Designing a minibinder against a Clostridium Tubby C 2 family protein

A phenylalanine on a beta strand marks this site on a Tubby C 2 family protein from Clostridium. Leucines and isoleucines keep it company, along with several charged residues and the chain's acidic tail. The binder is a 65-residue miniprotein with three helices.

Target sequence, possibly a single domain of the protein: MKYILNPRLNSTEPFLLIKDEMGDVCYQIAIPKVAIGEKFYFEDANGNKLFKLKRKLLHVNNTFIIERANEYYGRVKKHVCDSLTEHFDIDTPYGELIAKGDFDDYDFAFYYEDNNIAAKVSKGNCDREENYIVDVIDFNDDGFILACAVIIDIIVHLEEDL

Starting binder: GLEEVKKELMEKMKKMSAREALVVNFIIGDRFNEEKIKKGRPLTDEEKEEVLKEIIKEIEEKKKQ

Structure prediction before any mutation:
């Protein structure tokens, strides 16, 4: 199933809408005032909280913990390599994934250990919009993969000055 | 107080793109963590307030450029 994310739009809250190809909102990201500097909420279209997205302390690499119902559910960790292609290691409830490709150009995928593809990320086709498409191909929890894609986008853009 | 600074910050974040707001929230968390490590304890509300005031000032200075 394909999802469209447009990180350049902001309507009324500092949140990201995640839509299907019909334009219907499927998921959203929220940062309530109480969560500032602490976490993000990944929510369904009705605003029900599905995941908490939190930075893990005491790690050398950028690491985010994904929680469901206040319990560990998954992890996104940037793999830092001195001279090789960077990638992200992802723990999921359904096994480990590796995200690799060109993160700056939205040309990457989530791979299982056997190199089968769980999901692909590509540039959107809209003129002058910096949207991207996440195509969930073979994974049991679309919301989880979308949360991972958003986390990766945040980590890639952390070097921007305020 | 801290709640008033949070309100001011939220108003500035609403004027950003979704990506910029999400990145700013992560940067705030990073600075809270850096201060917590320096002090060897959790931050007080006053210390959190000072971090947020610095972030707001940086956002305002970036707009002038």
């Amino acid at each position: 199933m394909k999802y469209i994310l447009n990180p350049r739009l902001n309507s009324t809250e500092p949140f990201l809408l995640i839509k299907d190809e019909m334009g219907d909102v499927c998921y959203q990201i929220a940062i309530p005032k109480v969560a500032i500097g602490e976490k993000f909420y990944f929510e369904d279209a009705n605003g029900n909280k599905l995941f908490k997205l939190k930075r893990k302390l005491l790690h050398v690499n950028n690491t985010f913990i994904i929680e469901r119902a206040n319990e560990y559910y998954g992890r996104v960790k940037k793999h830092v390599c001195d001279s090789l292609t960077e990638h992200f290691d992802i723990d999921t409830p359904y096994g480990e994934l590796i995200a690799k490709g060109d993160f700056d150009d939205y040309d990457f995928a989530f791979y299982y250990e056997d190199n089968n593809i769980a999901a692909k990320v590509s540039k959107g086709n809209c003129d002058r919009e910096e949207n991207y498409i996440v195509d969930v191909i073979d994974f049991n929890d679309d919301g989880f993969i979308l949360a991972c894609a958003v986390i990766i986008d945040i980590i890639v853009h952390l070097e921007e000055d305020l | 107080g801290l709640e008033e600074v949070k309100k001011e910050l939220m108003e500035k974040m609403k004027k950003m793109s979704a990506r910029e707001a999400l990145v700013v929230n992560f940067i705030i968390g990073d600075r809270f963590n850096e201060e917590k490590i320096k002090k060897g304890r959790p931050l007080t509300d006053e210390e959190k307030e000072e971090v947020l005031k610095e972030i707001i000032k940086e956002i305002e200075e970036k707009k002038k450029q």

Every structure here is computed, and each binding verdict comes from those modelled interfaces rather than from measurement. The binder starts with helix 2 across the site, helix 1 beside the target's Lys33 and Ile36, and helix 3 against the target's terminal Leu162. Each round makes replacements in the parent, meaning the best design so far.

Round 1. The binder with Val23 to Asn, in helix 2, should bind more avidly than the parent. Valine lies against the target's Ile154, His157 and Leu158. Asparagine gives these up and hydrogen bonds to the backbone of target Glu159, while binder Ile27 gains contact with target Asp161. The amide probably helps by securing the target's tail. Asn23 carries forward.

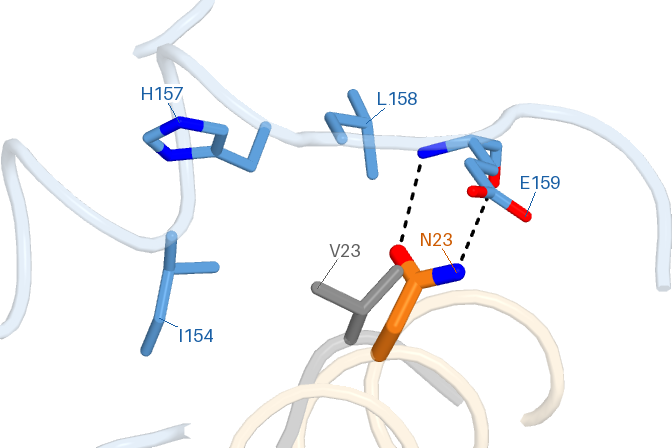
Val23 to Asn near target Ile154, His157, Leu158 and Glu159, with the old side chain gray, the new one orange and target residues blue. Here and below, any dashes link polar atoms that lie close in one sampled model; the text goes by what most predictions agree on, which may be fewer bonds.

Round 2. Lys6 to Leu, in helix 1, makes no real difference to predicted binding. Lysine touches the target's Lys33 and Ile36, and leucine keeps only Lys33. Target Ile36 also loses binder Met10 and Asn25 but gains Met13, so the contacts seem to shuffle without profit. The parent stays.

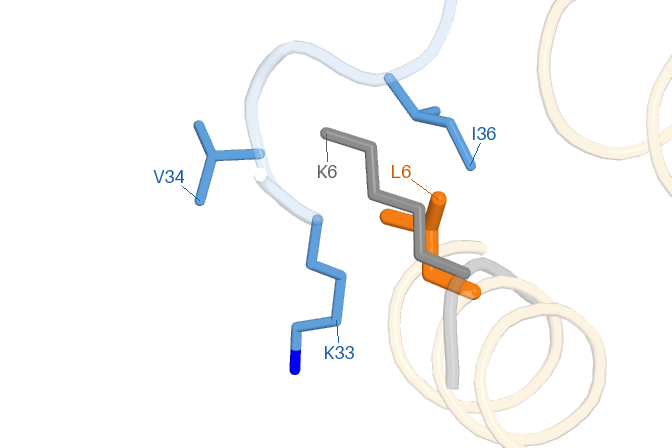
Lys6 to Leu beside target Lys33, Val34 and Ile36.

Round 3. The Arg19 to Met variant, changed early in helix 2, is judged equivalent to the parent in modelled binding. Arginine makes a salt bridge to target Asp153 and a hydrogen bond to Tyr106, but sits near the like-charged Arg8. Methionine keeps the backbone hydrogen bond to target Pro7 and rests against Arg8, Asp153 and Ile154. New packing and relief from repulsion may offset the lost polar bonds. Arg19 remains.

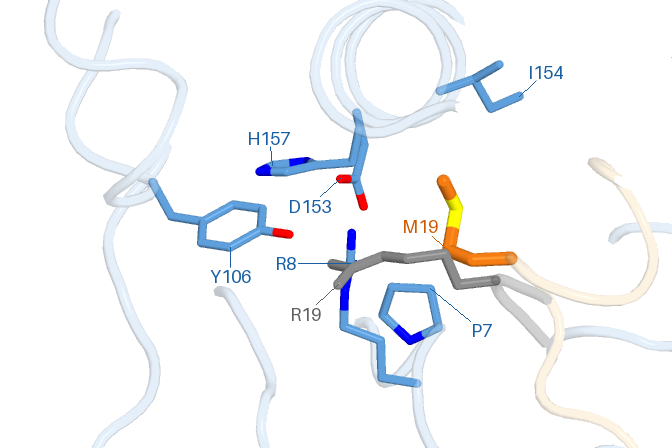
Arg19 to Met among target Pro7, Arg8, Tyr106, Asp153, Ile154 and His157.

Round 4. With Leu22 to Phe and Phe26 to Val, both in helix 2, the binder is expected to bind more avidly than the parent. Leu22 touches the target's Ile31, Phe40 and Ile154, and the larger ring extends that reach to Phe15, Leu16 and Ile29. Val26 keeps target Arg55 and Leu158 and exchanges Phe64 for Phe40. Fuller occupation of the hydrophobic pocket is a plausible explanation, though the replacements are not tested separately. Both carry forward.

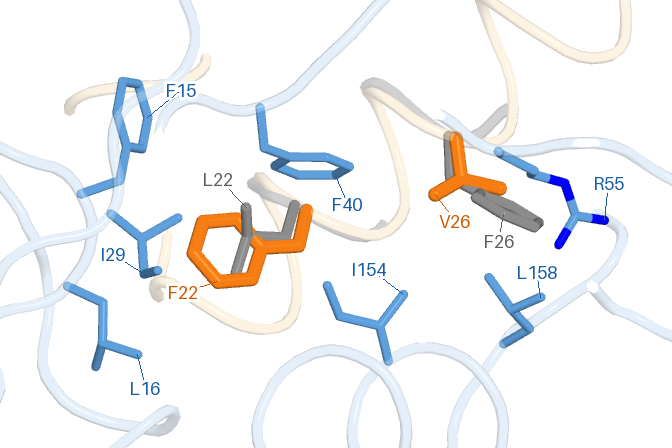
Leu22 to Phe and Phe26 to Val with target Phe15, Leu16, Ile29, Phe40, Arg55, Ile154 and Leu158.

Round 5. Leu9 to Phe in helix 1, together with Phe22 to Tyr, worsens predicted binding. Position 9 touches target Ile36 either way. Tyrosine stays in the pocket but loses target Phe15 and Ile31, and the salt bridge from binder Lys14 to target Glu13 disappears. A hydroxyl may fit poorly among these nonpolar side chains, although Phe9 could share the blame. Neither is kept.

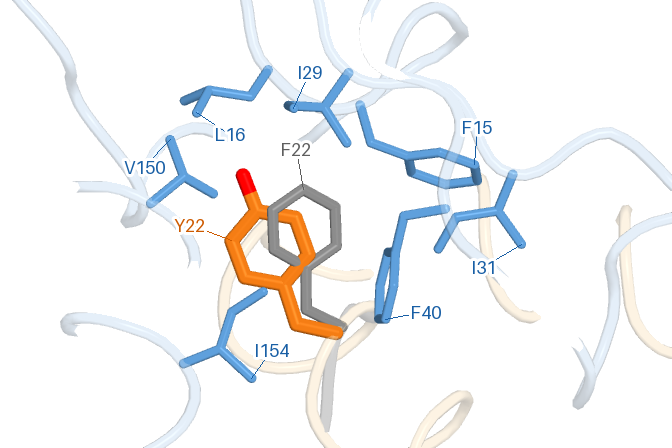
Phe22 to Tyr among target Phe15, Leu16, Ile29, Ile31, Phe40 and Ile154.

Round 6. The Glu58 to Lys variant, changed in helix 3, comes out level with the parent in computed binding. Both side chains lean on target Leu162, though binder Val24 loses its contact there. Reversing the charge matters little, perhaps because the contact uses the side chain's carbon stem. Glu58 stays.

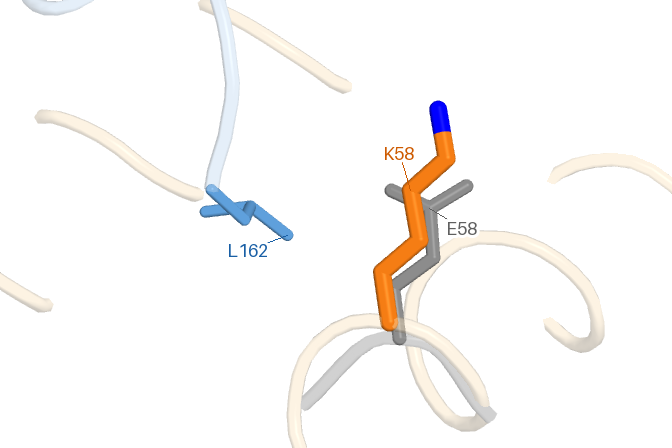
Glu58 to Lys next to target Leu162.

Round 7. The binder with Met10 to Ala in helix 1 and Glu58 to Arg should bind about as avidly as the parent. Methionine meets the target's Phe15, Lys33 and Ile36, whereas alanine only grazes the latter two. Arg58 preserves the contact with target Leu162. The contacts don't explain why losing methionine's packing costs so little. The parent is unchanged.

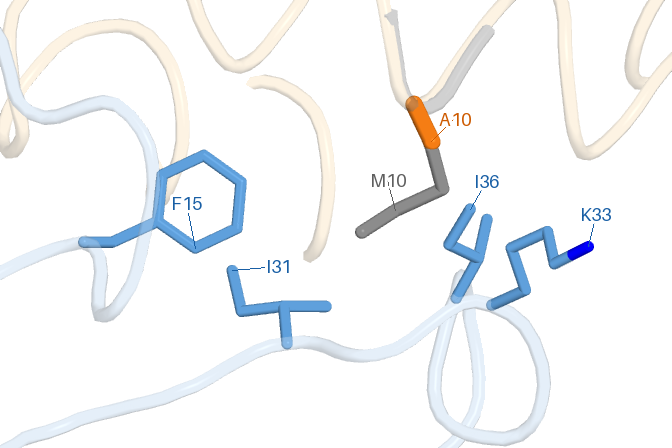
Met10 to Ala near target Phe15, Ile31, Lys33 and Ile36.

Round 8. Val26 to Leu leaves predicted binding much the same. Leucine retains the target's Phe40, Arg55 and Leu158, adding Phe64 and a backbone hydrogen bond with Arg55. Elsewhere, binder Lys48 loses its salt bridge to target Glu38. Position 26 appears to accept either aliphatic size, and valine stays.

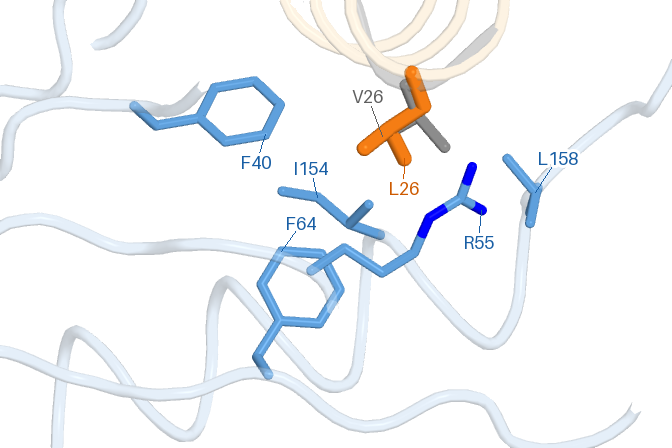
Val26 to Leu with target Phe40, Arg55, Phe64, Ile154 and Leu158.

Round 9. The variant with Lys15 to Met in helix 1 and Phe22 to Lys is judged far worse in modelled binding. In the parent, Lys15 just brushes target Asn10, while Phe22 fills the pocket. The variant cannot be placed reliably, so its contacts are unknown. Burying a charge among hydrophobic residues is the likelier cause. Both replacements are dropped.

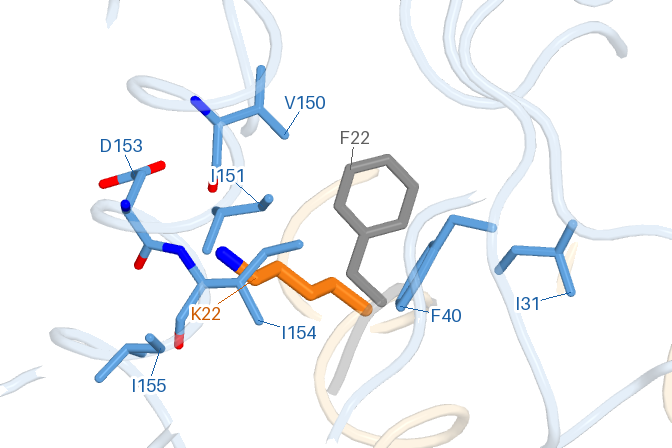
Phe22 to Lys, laid onto the parent's pose, near target Ile31, Phe40, Val150, Asp153 and Ile154.

Round 10. With Ile27 to Leu in helix 2 and Ile59 to Pro in helix 3, the binder should bind far less avidly than the parent. Ile27 rests on target Leu162 and Ile59 skims it, but neither new residue holds a consistent target contact. Binder Asn23 also loses its hydrogen bond to target Glu159. Proline may distort helix 3 and loosen the hold on the tail, though its effect is not isolated. Neither survives.

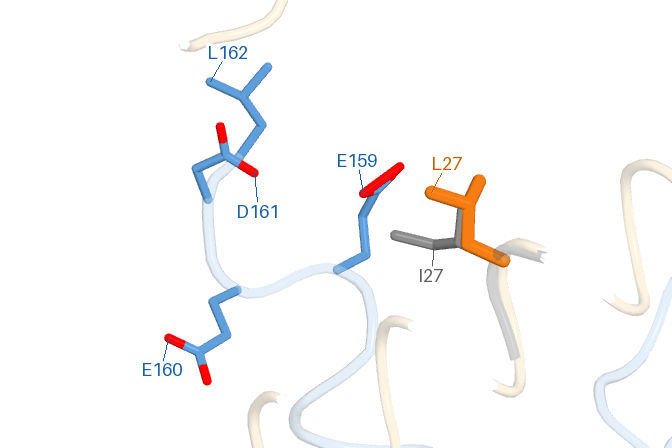
Ile27 to Leu beside target Glu159, Glu160, Asp161 and Leu162.

Round 11. Phe22 to Arg with Ile27 to Phe makes predicted binding far worse. The parent uses these positions for the pocket and target Leu162 respectively, and the variant has no dependable modelled arrangement. A charge in the pocket is again suspect, and a bulky ring beside the tail may compound it. The parent stands.

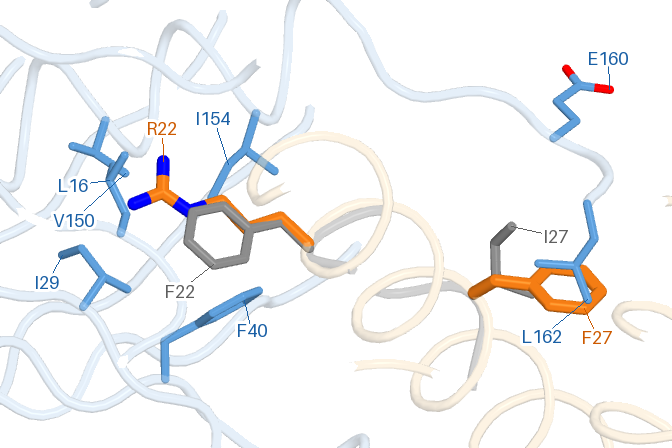
Phe22 to Arg and Ile27 to Phe, laid onto the parent's pose, with target Leu16, Ile29, Phe40, Ile154, Glu160 and Leu162.

Round 12. The variant with Ala21 to Ser and Phe32 to Leu, both in helix 2, is judged equivalent in computed binding. Serine is small enough to keep alanine's contact with target Phe15. Phe32 has only a glancing contact with target Ile36 and leucine has no lasting one, so there seems little to lose. Neither is adopted.

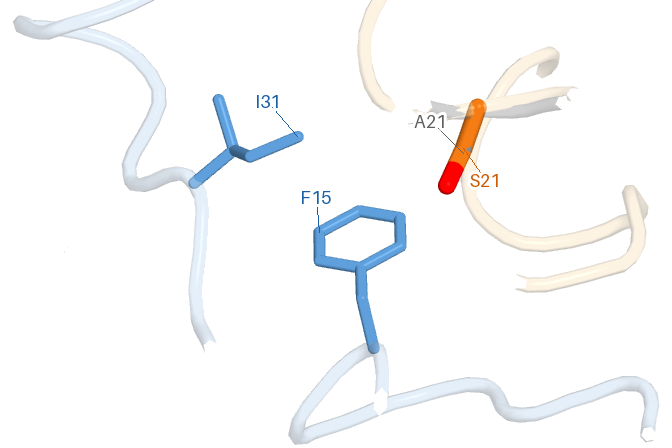
Ala21 to Ser near target Phe15 and Ile31.

Round 13. The binder with Lys6 to Val and Phe22 to Arg is expected to bind less avidly than the parent. Valine keeps target Lys33 and Ile36 but loses lysine's hydrogen bond to the Val34 backbone. Arginine makes a salt bridge and a backbone hydrogen bond with target Asp153, while abandoning Leu16, Ile29 and Ile31. Those polar bonds apparently cannot repay the pair's losses. Both are discarded.

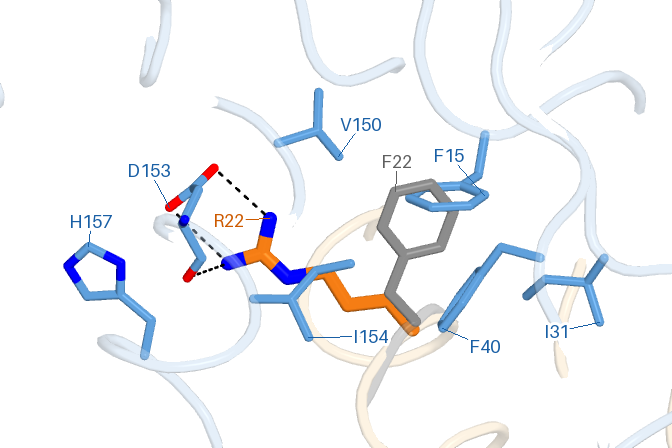
Phe22 to Arg with target Phe15, Ile31, Phe40, Asp153 and Ile154.

Round 14. Ser17 to Trp, in the loop before helix 2, makes predicted binding far worse. Serine sits against target Arg8, and with tryptophan no trustworthy complex emerges. The neighbouring binder residues Ala18 and Arg19 bond backbone to backbone with target Pro7, so a large ring probably disrupts this close approach or the binder's own turn. Ser17 stays.

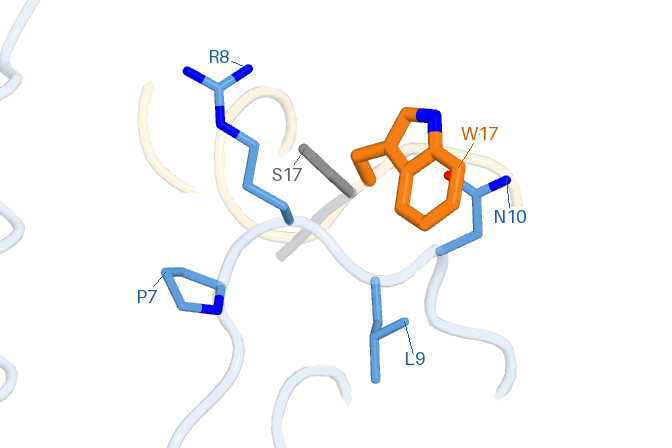
Ser17 to Trp, laid onto the parent's pose, beside target Pro7, Arg8, Leu9 and Asn10.

Round 15. The variant with Ser17 to Glu and Val26 to Lys is judged far worse in modelled binding. Its position on the target is too uncertain to give contacts. Glutamate might crowd the loop by target Arg8, while lysine would put a positive charge beside target Arg55, Phe40 and Leu158, where valine sits. Either could be responsible, and neither is kept.

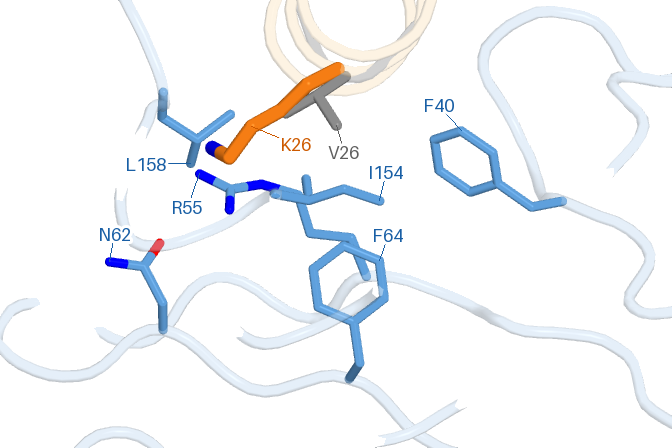
Val26 to Lys, laid onto the parent's pose, among target Phe40, Arg55, Phe64 and Leu158.

Round 16. The binder with Lys48 to Met, in helix 3, should bind about as avidly as the parent. Lysine's salt bridge to target Glu38 goes, and methionine finds no regular partner. That bridge also vanishes without evident cost in rounds 8 and 12, suggesting it contributes little. Lys48 remains.

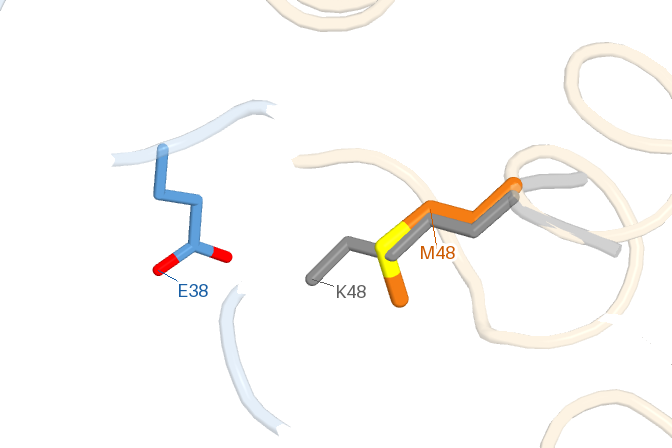
Lys48 to Met near target Glu38.

Round 17. Met10 to Tyr, with Asp30 to Ser in helix 2, improves predicted binding. Tyrosine keeps methionine's contacts with target Phe15 and Lys33, exchanges Ile36 for Ile31, and hydrogen bonds to Glu13 and the Ile31 backbone. Serine trades a salt bridge with target Arg55 for a hydrogen bond. Tyrosine's mix of packing and polar bonding looks helpful, but the credit belongs to the pair. Both carry forward.

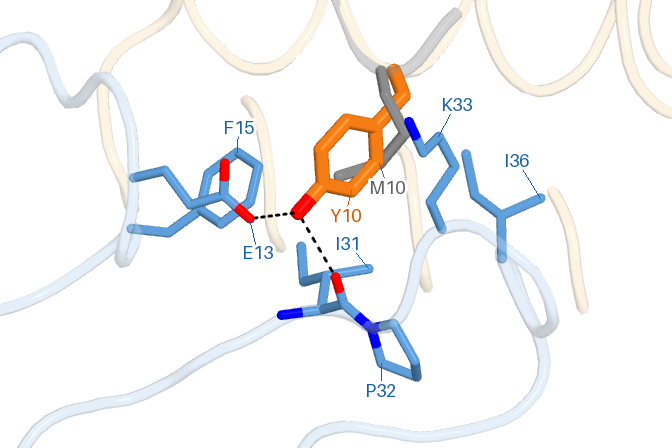
Met10 to Tyr with target Glu13, Phe15, Ile31, Lys33 and Ile36.

Round 18. The variant with Lys6 to Met and Ala18 to Gly, at the start of helix 2, is judged worse in computed binding. Methionine still touches target Val34 and Ile36 but loses the hydrogen bond to the Val34 backbone. Glycine keeps the backbone bonds to target Pro7 and Leu9 but lacks alanine's methyl contacts with Pro7 and Leu16. Since leucine is tolerated at position 6, the missing methyl and glycine's flexibility are the stronger suspects. The parent stays.

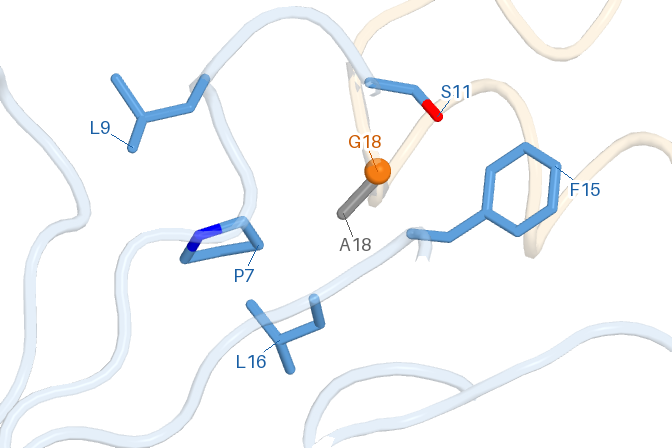
Ala18 to Gly among target Pro7, Leu9, Ser11, Phe15 and Leu16.

Round 19. With Phe22 to His and Ile27 to Val, the binder is expected to bind far less avidly than the parent. Valine keeps isoleucine's contacts with target Glu160 and Leu162. Histidine loses target Phe15 and Ile154, and binder Tyr10 comes away from target Glu13 and Phe15. The smaller, polar ring probably fills the pocket poorly, though it is not tested alone. Both are dropped.

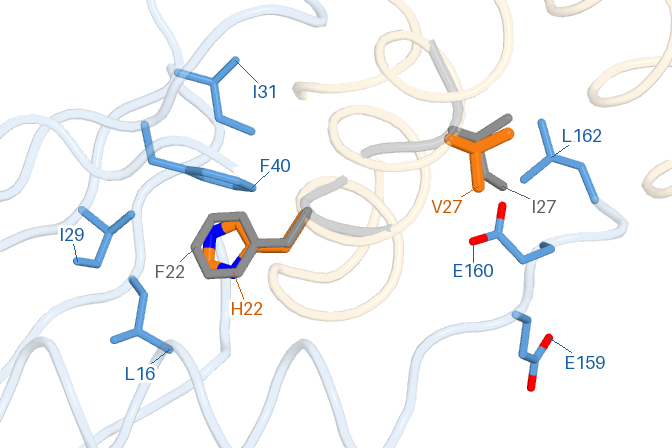
Phe22 to His and Ile27 to Val with target Leu16, Ile29, Ile31, Phe40, Glu160 and Leu162.

The best design is the one from round 17, carrying Met10 to Tyr, Leu22 to Phe, Val23 to Asn, Phe26 to Val and Asp30 to Ser. Its modelled interface is confident, and its predicted binding is far better than the starting binder's.

Final binder: GLEEVKKELYEKMKKMSAREAFNVNVIIGSRFNEEKIKKGRPLTDEEKEEVLKEIIKEIEEKKKQ

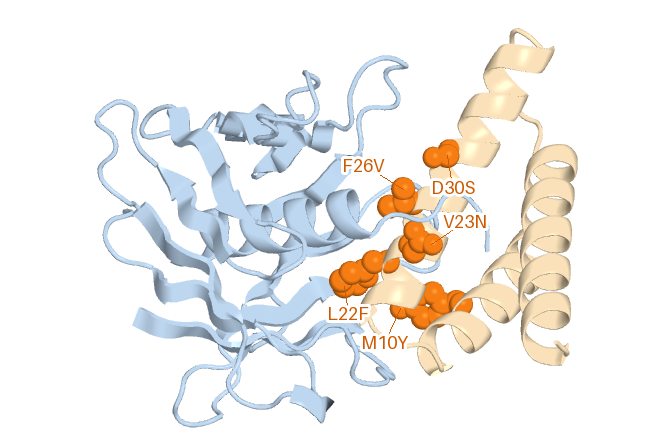
The whole final complex, with the target pale blue, the binder pale orange and side chains that differ from the start as orange spheres.

The predictions favor a binder built around phenylalanine at position 22, filling the pocket formed by target Phe15, Leu16, Ile29, Ile31, Phe40 and Ile154, with valine or leucine at 26 beside it. Around that core they favor Asn23 bonding to the backbone of the target's tail, and Tyr10, paired here with Ser30, bridging target Glu13 and Ile31. Small residues at binder positions 17 and 18, serine and alanine, suit the close approach to target Pro7 and Arg8. Binder positions 6, 19, 48 and 58 allow some latitude.

The predictions disfavor tryptophan at 17 and every variant with a polar or charged side chain at 22, although the latter all carry a second replacement. With the same caveat, they argue against glutamate at 17, glycine at 18, lysine at 26 and proline in helix 3.